# Interface mutations in a minibinder against a PqqD family protein

The target is an HPr-rel-A system PqqD family protein from an unclassified member of the Methylococcaceae, and the sequence used may represent a single domain. The site comprises the edge and face of a β-sheet, together with an adjoining helical surface.

Target sequence: MQYRTNGLATSVFWDRECVIYHHESGNTHLIADVPENLLQCCLSLIPYSEDDLLKLMQQFSEPSEQDFSAYINQLLAMLINKDLIEQLN

Starting binder sequence: NNAEREFTFPPKSKKESQVEEVAVEVAKEFGVSRKDFVKFLGLVDAGKVDVEKINLDHEEFFKQFLKIVNQ

Backbone model:
């Protein structure tokens, strides 16, 4: 399963927080506690998979008891819901 | 918990949407703090910024932004 941004957003980052303006809806989203490199990849025009994001997160995060896959799936669902990314067939 | 880590500011008017768009672009270009940016968005959402008087030119916008958040 692959994803990519639909190109409808402009973003600005502060360490682990991001503000995203969506050009079609006019909505401005504030997203906290997201690694910058992870979200930049999610908002990329280059297609990616959940596994690509998992590998990226494992490179920049210390080991933890939490399931990175669940976090990534929640992030992808939120971005789809806000029309910031699309699922590719 | 992750759902409570995001917030959306829907526009109340076309002009408010333009102000929020320019705010993001200016924040990216001039490097404003997160605290000041969130304060600005909150003031716009609360109707405490006269968006019709905001100059959308990026340099002039930045000057107005600083005055608004530092009041």
């Amino acid at each position: 399963m692959q994803y990519r941004t639909n190109g409808l957003a402009t973003s600005v980052f502060w360490d682990r927080e991001c503000v995203i303006y969506h050009h079609e809806s006019g909505n401005t989203h504030l997203i906290a506690d997201v690694p910058e490199n992870l979200l930049q990849c999610c908002l990329s025009l280059i297609p990616y998979s959940e596994d690509d994001l998992l590998k990226l997160m494992q490179q920049f995060s210390e080991p933890s008891e939490q399931d990175f896959s669940a976090y990534i799936n929640q992030l992808l669902a939120m971005l789809i819901n806000k029309d910031l990314i699309e699922q590719l067939n | 918990n992750n759902a409570e880590r995001e917030f959306t500011f829907p526009p109340k008017s076309k002009k408010e949407s333009q102000v929020e768009e320019v705010a993001v672009e200016v924040a990216k270009e001039f490097g404003v703090s997160r605290k000041d940016f969130v304060k600005f968005l909150g003031l716009v959402d609360a109707g405490k910024v006269d968006v019709e008087k905001i100059n959308l030119d990026h340099e002039e916008f930045f000057k107005q932004f600083l005055k608004i958040v530092n009041q």

The 71-residue binder extends the target's sheet, with its Arg5, Phe7 and Phe9 forming backbone hydrogen bonds to target Ala32, Leu30 and Thr28, respectively. Its first two helices lie across the sheet face. All structures and binding effects described here are predicted by computation rather than measured in the laboratory. Each variant is made from, and compared with, the best design up to that point, termed the reference.

## 1. A27F

The A27F variant is predicted to bind the target less well than the starting design. Binder Ala27, in the first helix, rests against target Val12. With phenylalanine there, the complex cannot be modelled reliably, so its contacts are uncertain. The ring may be too large for a space that accommodates a methyl group. Ala27 is retained.

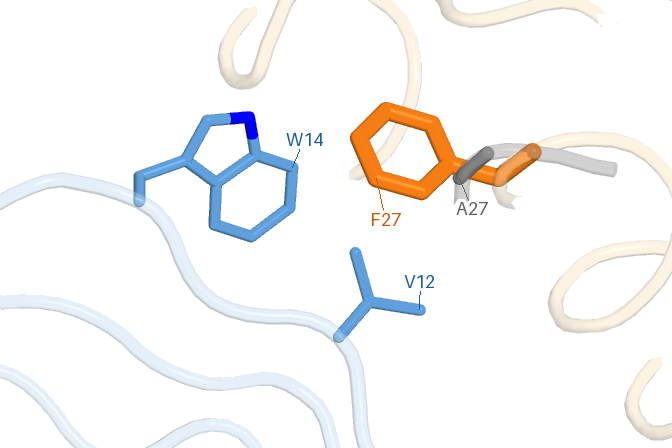
A27F beside target Val12 and Trp14, with the old side chain in gray, the new one in orange and target residues in blue. Throughout, dashed lines are the polar contacts of just the one model drawn; some don't hold up in repeat predictions, and the text doesn't count them.

## 2. E20Y

Against the reference, the computed outcome of E20Y is strongly positive for binding. Binder Glu20, in the first helix, hydrogen-bonds to target Thr28, whereas tyrosine packs against both Thr28 and Tyr21. Binder Ser17 also gains a hydrogen bond to the backbone of target Gly26, and binder Glu6 meets target Met78. Covering this patch with a ring probably suits it better than partly burying a charge. This variant becomes the reference.

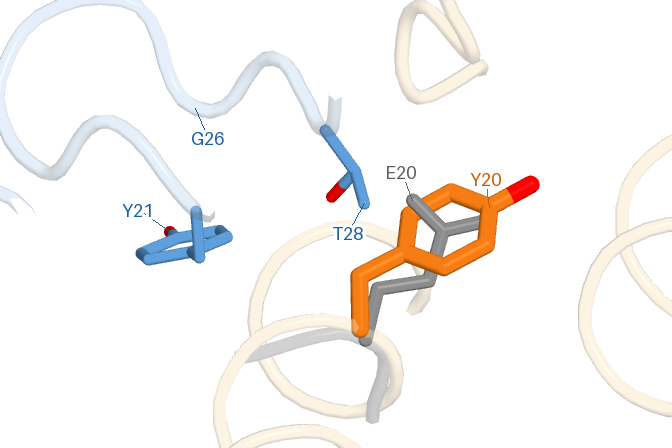
E20Y with target Tyr21, Gly26 and Thr28.

## 3. F9V

F9V makes little difference to predicted complex formation. Both residues maintain the binder strand's backbone hydrogen bond to target Thr28, although valine gives up the packing against it. Binder Tyr20 also loses Thr28, binder Leu41 loses target Val19, and the bond from binder Ser17 to target Gly26 disappears. Backbone pairing may matter more here than side-chain size. Phe9 is retained.

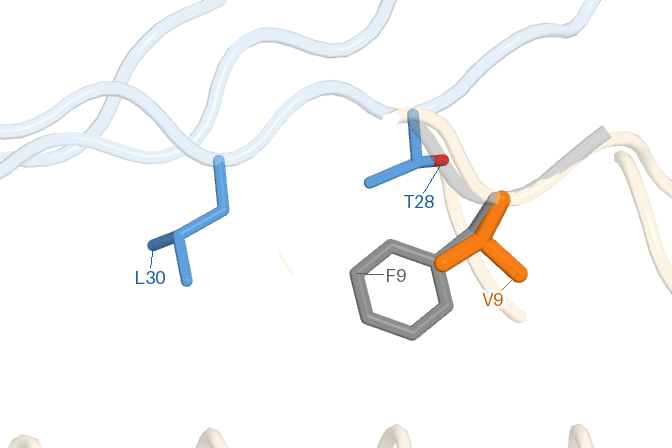
F9V with target Thr28 and Leu30.

## 4. F37K

Carrying F37K, the binder is expected to attach far less firmly. Binder Phe37, in the second helix, lies against target Trp14 and Val19, and the lysine variant yields no dependable model of the complex. A likely cause is the cost of stripping water from a charged amine on this hydrophobic patch. The reference is unchanged.

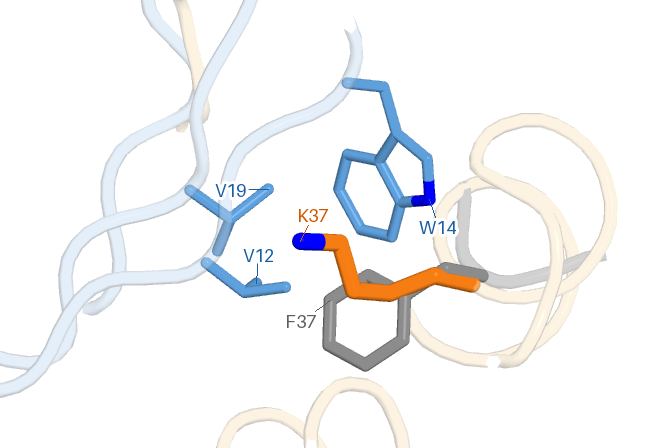
F37K, overlaid on the reference pose, with target Val12, Trp14 and Val19.

## 5. F37L

The predicted effect of F37L is favorable for binding. Leucine contacts target Trp14 and Val19, as phenylalanine does, and nearby binder Leu41 gains packing against target Thr28. Meanwhile, binder Glu6 loses target Met78, and binder Val24 loses target Ser11 and Val12. A smaller side chain that remains hydrophobic may let the second helix settle better, although the contacts alone do not establish this. F37L is carried forward with E20Y.

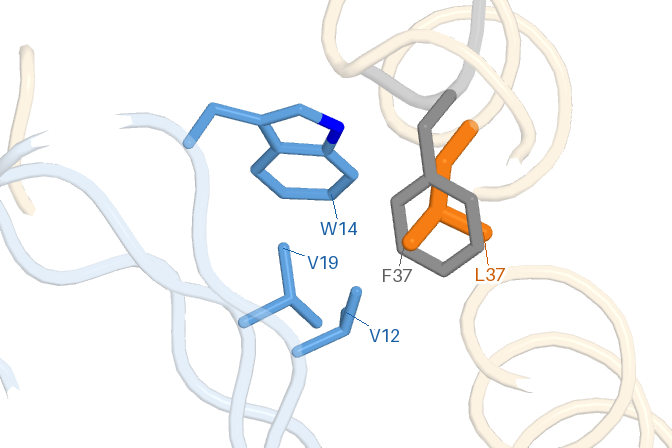
F37L with target Val12, Trp14 and Val19.

## 6. T8N

The T8N variant is predicted to bind much worse. Binder Thr8, in the strand, packs against target Asn27 and His29 and hydrogen-bonds to His29 and Lys82. Asparagine only grazes target Thr28 and His29, and binder Pro11 and Leu41 lose contact with target Asn27 and Thr28, respectively. Polarity alone appears insufficient: threonine's β-branched shape favors a strand and probably positions its hydroxyl for these partners. Thr8 is retained.

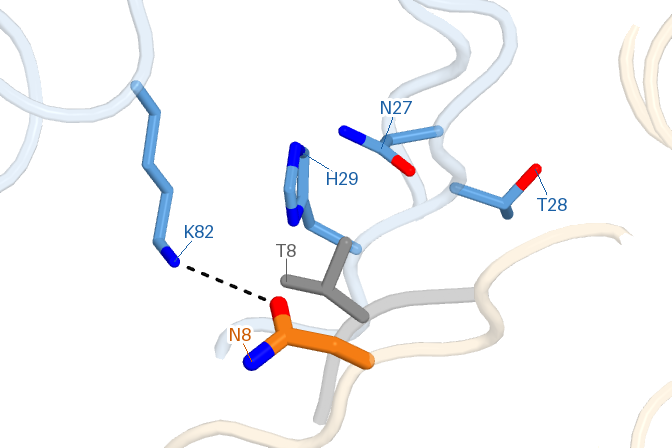
T8N with target Asn27, Thr28, His29 and Lys82.

## 7. L37V

Relative to the reference, the computed outcome of L37V is essentially flat. The shorter side chain still reaches target Trp14 but no longer meets Val19. In the binder's first helix, Val24 gains contact with target Ser11, and Ala27 with target Val12, which may offset the loss. Leu37 stays in the reference.

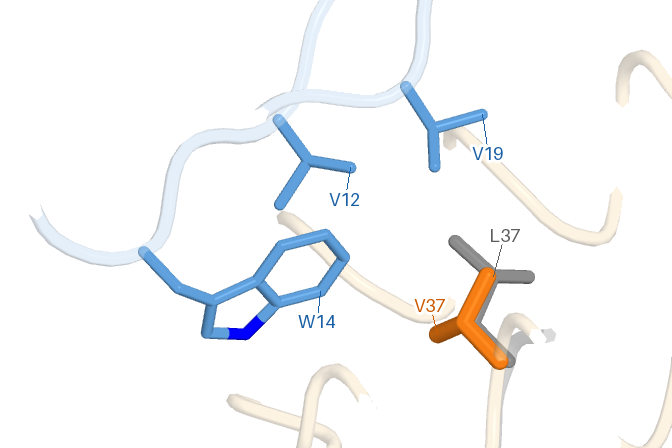
L37V with target Val12, Trp14 and Val19.

## 8. E6D and R34N

Together, E6D and R34N bring a predicted loss in complex formation. In the binder strand, Glu6 only brushes target Leu30 and Met78, while Asp6 contacts Ile31 and hydrogen-bonds to the Ala32 backbone. In the second helix, Asn34 preserves the packing of Arg34 against target Trp14 and Glu17, but a hydrogen bond replaces the salt bridge to Glu17. Binder Pro11 also loses target Asn27. The missing charge pair may contribute, but this variant does not separate the mutations. Neither is kept.

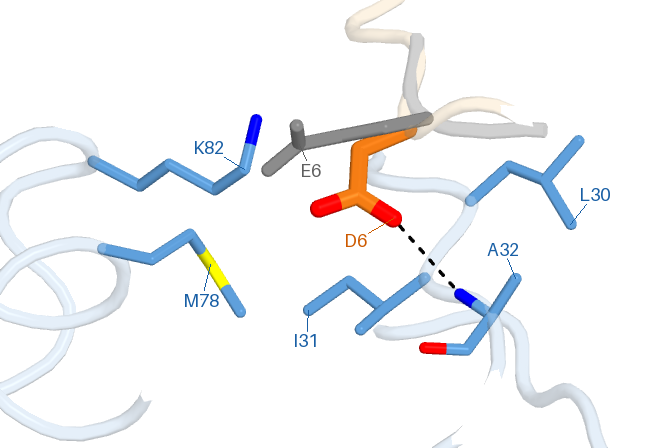
E6D with target Leu30, Ile31, Ala32, Met78 and Lys82.

## 9. S33E and L41F

With S33E and L41F, the binder is expected to attach less firmly. Binder loop residue 33 has only marginal contact with target Trp14 in either form. In the second helix, Leu41 contacts target Thr28, and Phe41 additionally reaches Val19 and Leu30. Binder Arg5 gains a salt bridge to target Asp33 and binder Glu6 meets target Met78, but binder Phe9 and Pro11 lose packing against target Thr28 and Asn27. The ring may crowd the neighboring strand, though an effect of the added charge cannot be excluded. Both mutations are dropped.

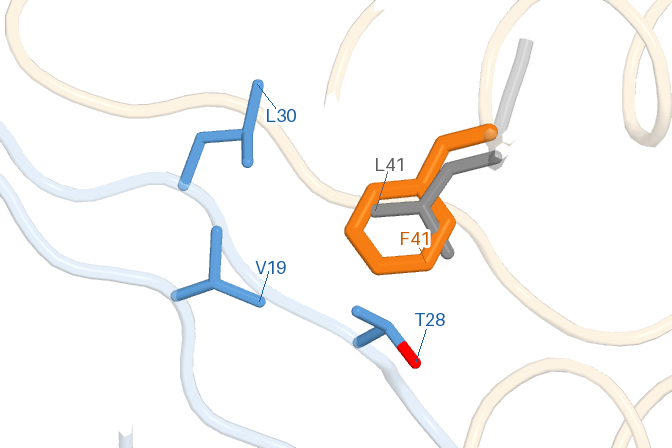
L41F with target Val19, Thr28 and Leu30.

## 10. E4Y and F7R

The modelled effect of E4Y with F7R is favorable for binding. Binder Glu4, in the loop before the strand, has no persistent target contact, whereas Tyr4 lies against Tyr71, Gln74, Leu75 and Met78 of a target helix. Binder Arg7 keeps the backbone bond that Phe7 makes to target Leu30. Elsewhere, binder Asn2 gains packing against target Tyr71, Arg5 a salt bridge to target Asp33, and Glu21 a hydrogen bond to target His23, while Pro11 loses target Asn27.

Covering the largely hydrophobic helical surface is a plausible source of the gain, but neither mutation is tested alone. Both are carried forward, joining E20Y and F37L.

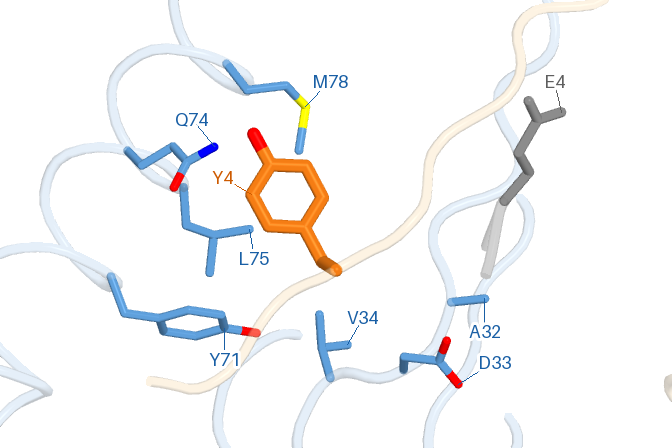
E4Y, with the earlier binder overlaid on the new pose, near target Val34, Tyr71, Gln74, Leu75 and Met78.

## 11. Y20F

The Y20F variant is predicted to bind about as well as the reference. Without the hydroxyl, binder residue 20 still packs against target Tyr21 but loses Thr28. This suggests that the benefit of replacing glutamate comes mainly from the aromatic ring. Tyr20 is retained.

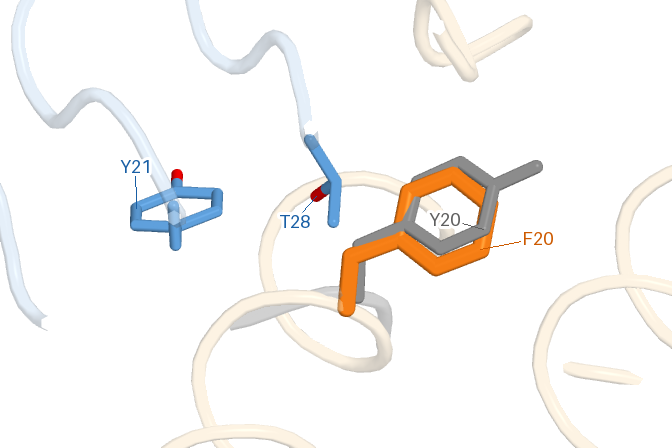
Y20F with target Tyr21 and Thr28.

## 12. Y4F

Compared with the reference, Y4F has a negative computed outcome for binding. Binder Phe4 keeps the contacts with target Tyr71, Gln74, Leu75 and Met78 and adds Val34. Binder Glu6 gains packing against target Lys82 and binder Ser17 bonds to the backbone of target Gly26, while binder Asn2 loses target Tyr71. These changes do not clearly explain the result, although the hydroxyl may help orient the ring or its loop. Tyr4 is retained.

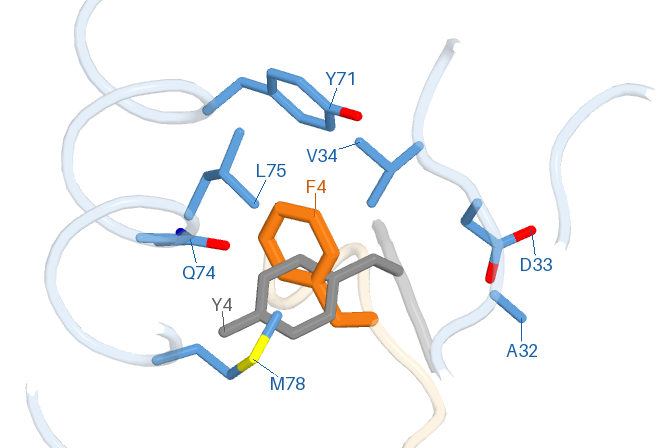
Y4F near target Val34, Tyr71, Gln74, Leu75 and Met78.

## 13. L37V in the Tyr4 and Arg7 background

In this background, L37V brings a predicted loss in complex formation. Valine again keeps target Trp14 and loses Val19, and binder Asn2 parts from target Tyr71. The first-helix contacts gained in variant 7 are not gained here. Valine may therefore be slightly short for this position, and tolerated only when other contacts compensate. Leu37 is retained.

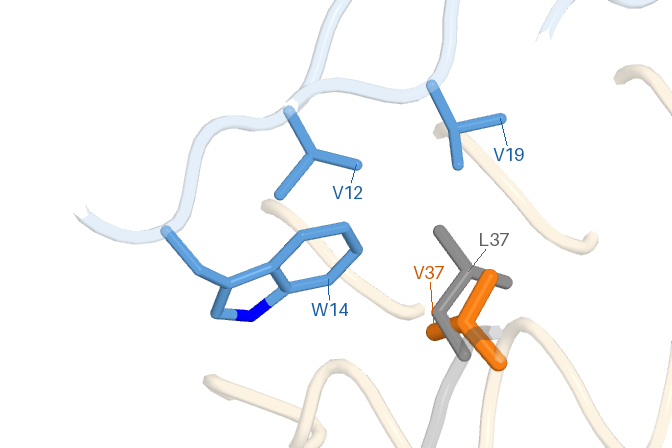
L37V beside target Val12, Trp14 and Val19.

## 14. E6D

Carrying E6D alone, the binder is expected to attach less firmly. In the current reference, binder Glu6 forms a salt bridge with target Lys82. Aspartate preserves it and adds packing against target Ile31 and Lys82, and binder Tyr4 gains a hydrogen bond to target Tyr71. However, binder Arg5 loses its salt bridge to target Asp33, and binder Asn2 loses Tyr71. Aspartate's shorter reach and lower strand propensity may strain this segment, which would also fit variant 8. Glu6 is retained.

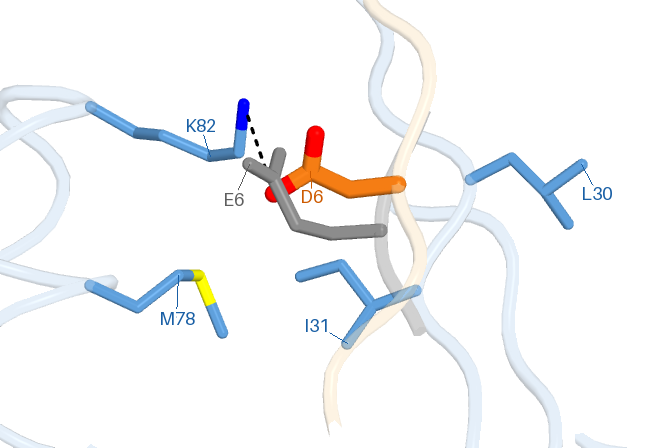
E6D with target Leu30, Ile31, Met78 and Lys82.

## 15. V32A

The predicted effect of V32A is unfavorable for binding. Binder residue 32, in the loop between the first two helices, hydrogen-bonds through its backbone to target Trp14 in both forms, so the contacts offer no explanation. The valine side chain may instead support the loop within the binder's own fold. Val32 is retained.

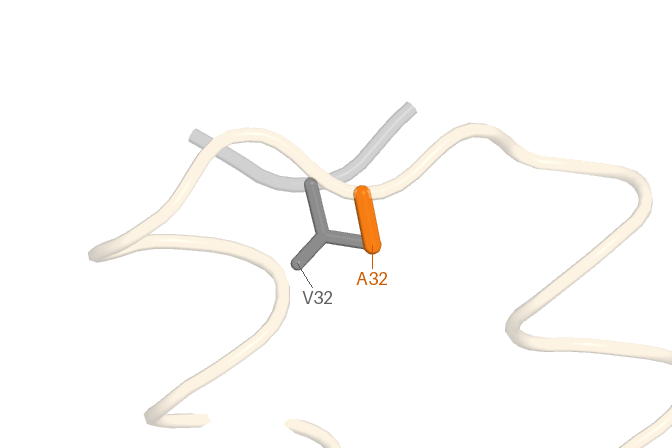
V32A in the binder, with no target residue near enough to be drawn.

## 16. A3L and Y4I

The variant with A3L and Y4I is predicted to bind about as well as the reference. In the binder's N-terminal loop, Ala3 only skims target Asp33 and Tyr71, whereas Leu3 packs against Tyr71 and Gln74 and hydrogen-bonds to Gln74 through its backbone. Binder Ile4 keeps target Tyr71 and Leu75 and adds Val34, but gives up Gln74 and Met78. The backbone of binder Asn1 also bonds to target Gln74, binder Glu6 meets target Ile31 and Met78, and binder Asn2 loses target Tyr71. Several residues thus appear to share the surface that tyrosine covers. Neither mutation is kept.

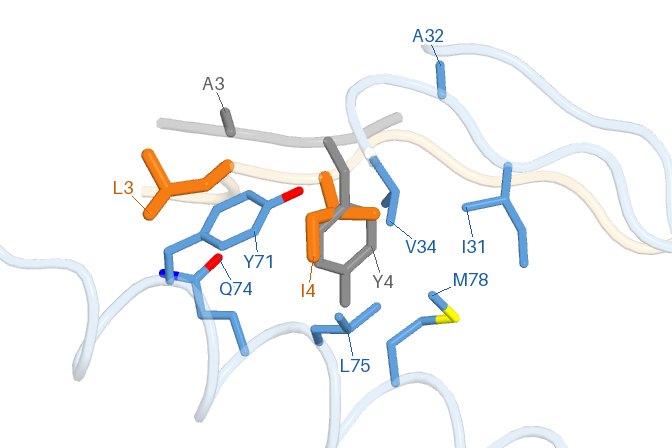
A3L and Y4I near target Ile31, Val34, Tyr71, Gln74, Leu75 and Met78.

## 17. S33A

Against the reference, the computed outcome of S33A is neutral for binding. Serine and alanine alike make only glancing contact with target Trp14 from this binder loop. At the binder's N-terminus, Ala3 replaces Asn2 against target Tyr71. The serine hydroxyl seems to contribute little, and the reference is unchanged.

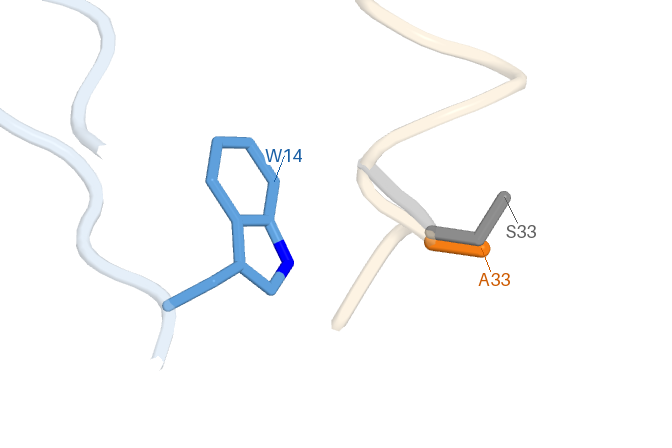
S33A with target Trp14.

## Final design and preferences of the target

The best design in the series is variant 10, which carries E4Y, F7R, E20Y and F37L. It is predicted to bind far better than the starting design, and its interface is modelled with confidence.

Final binder sequence: NNAYRERTFPPKSKKESQVYEVAVEVAKEFGVSRKDLVKFLGLVDAGKVDVEKINLDHEEFFKQFLKIVNQ

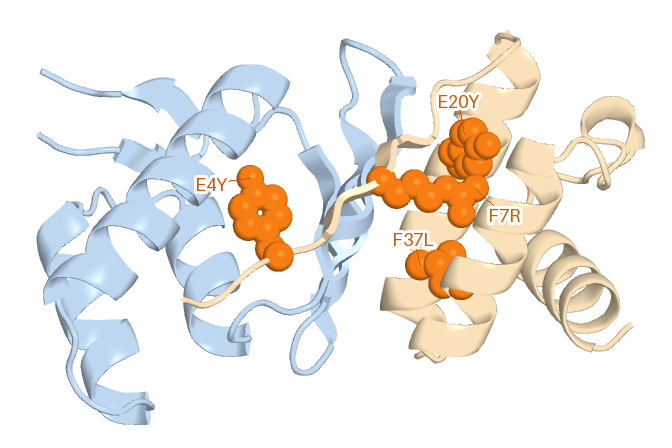
The final complex, with the target in pale blue, the binder in pale orange and side chains that differ from the start as orange spheres.

The predictions favor a binder strand paired with target Thr28, Leu30 and Ala32. Within it, Thr8 is strongly preferred to asparagine opposite target His29 and Lys82, and Glu6 is preferred to aspartate. Binder positions 7 and 9 appear to act mainly through the backbone. Salt bridges link binder Arg5, Glu6 and Arg34 to target Asp33, Lys82 and Glu17, respectively, although their separate contributions are not established.

Around this strand, the predictions favor well-fitted hydrophobic cover. Binder position 20 suits an aromatic ring, either tyrosine or phenylalanine, against target Tyr21. Binder position 37 does best with leucine against target Trp14 and Val19, with phenylalanine less favorable and valine dependent on background. On the target helix spanning Tyr71 to Met78, binder Tyr4 is preferred to phenylalanine, and Leu3 with Ile4 is a comparable alternative.

In the binder, the predictions argue against lysine at position 37, a bulky ring at position 27 and trimming Val32 to alanine, as well as the pairs S33E with L41F and E6D with R34N. Added contacts do not by themselves improve predicted binding, which appears to depend on side chains that fit each patch while leaving the paired strand undisturbed.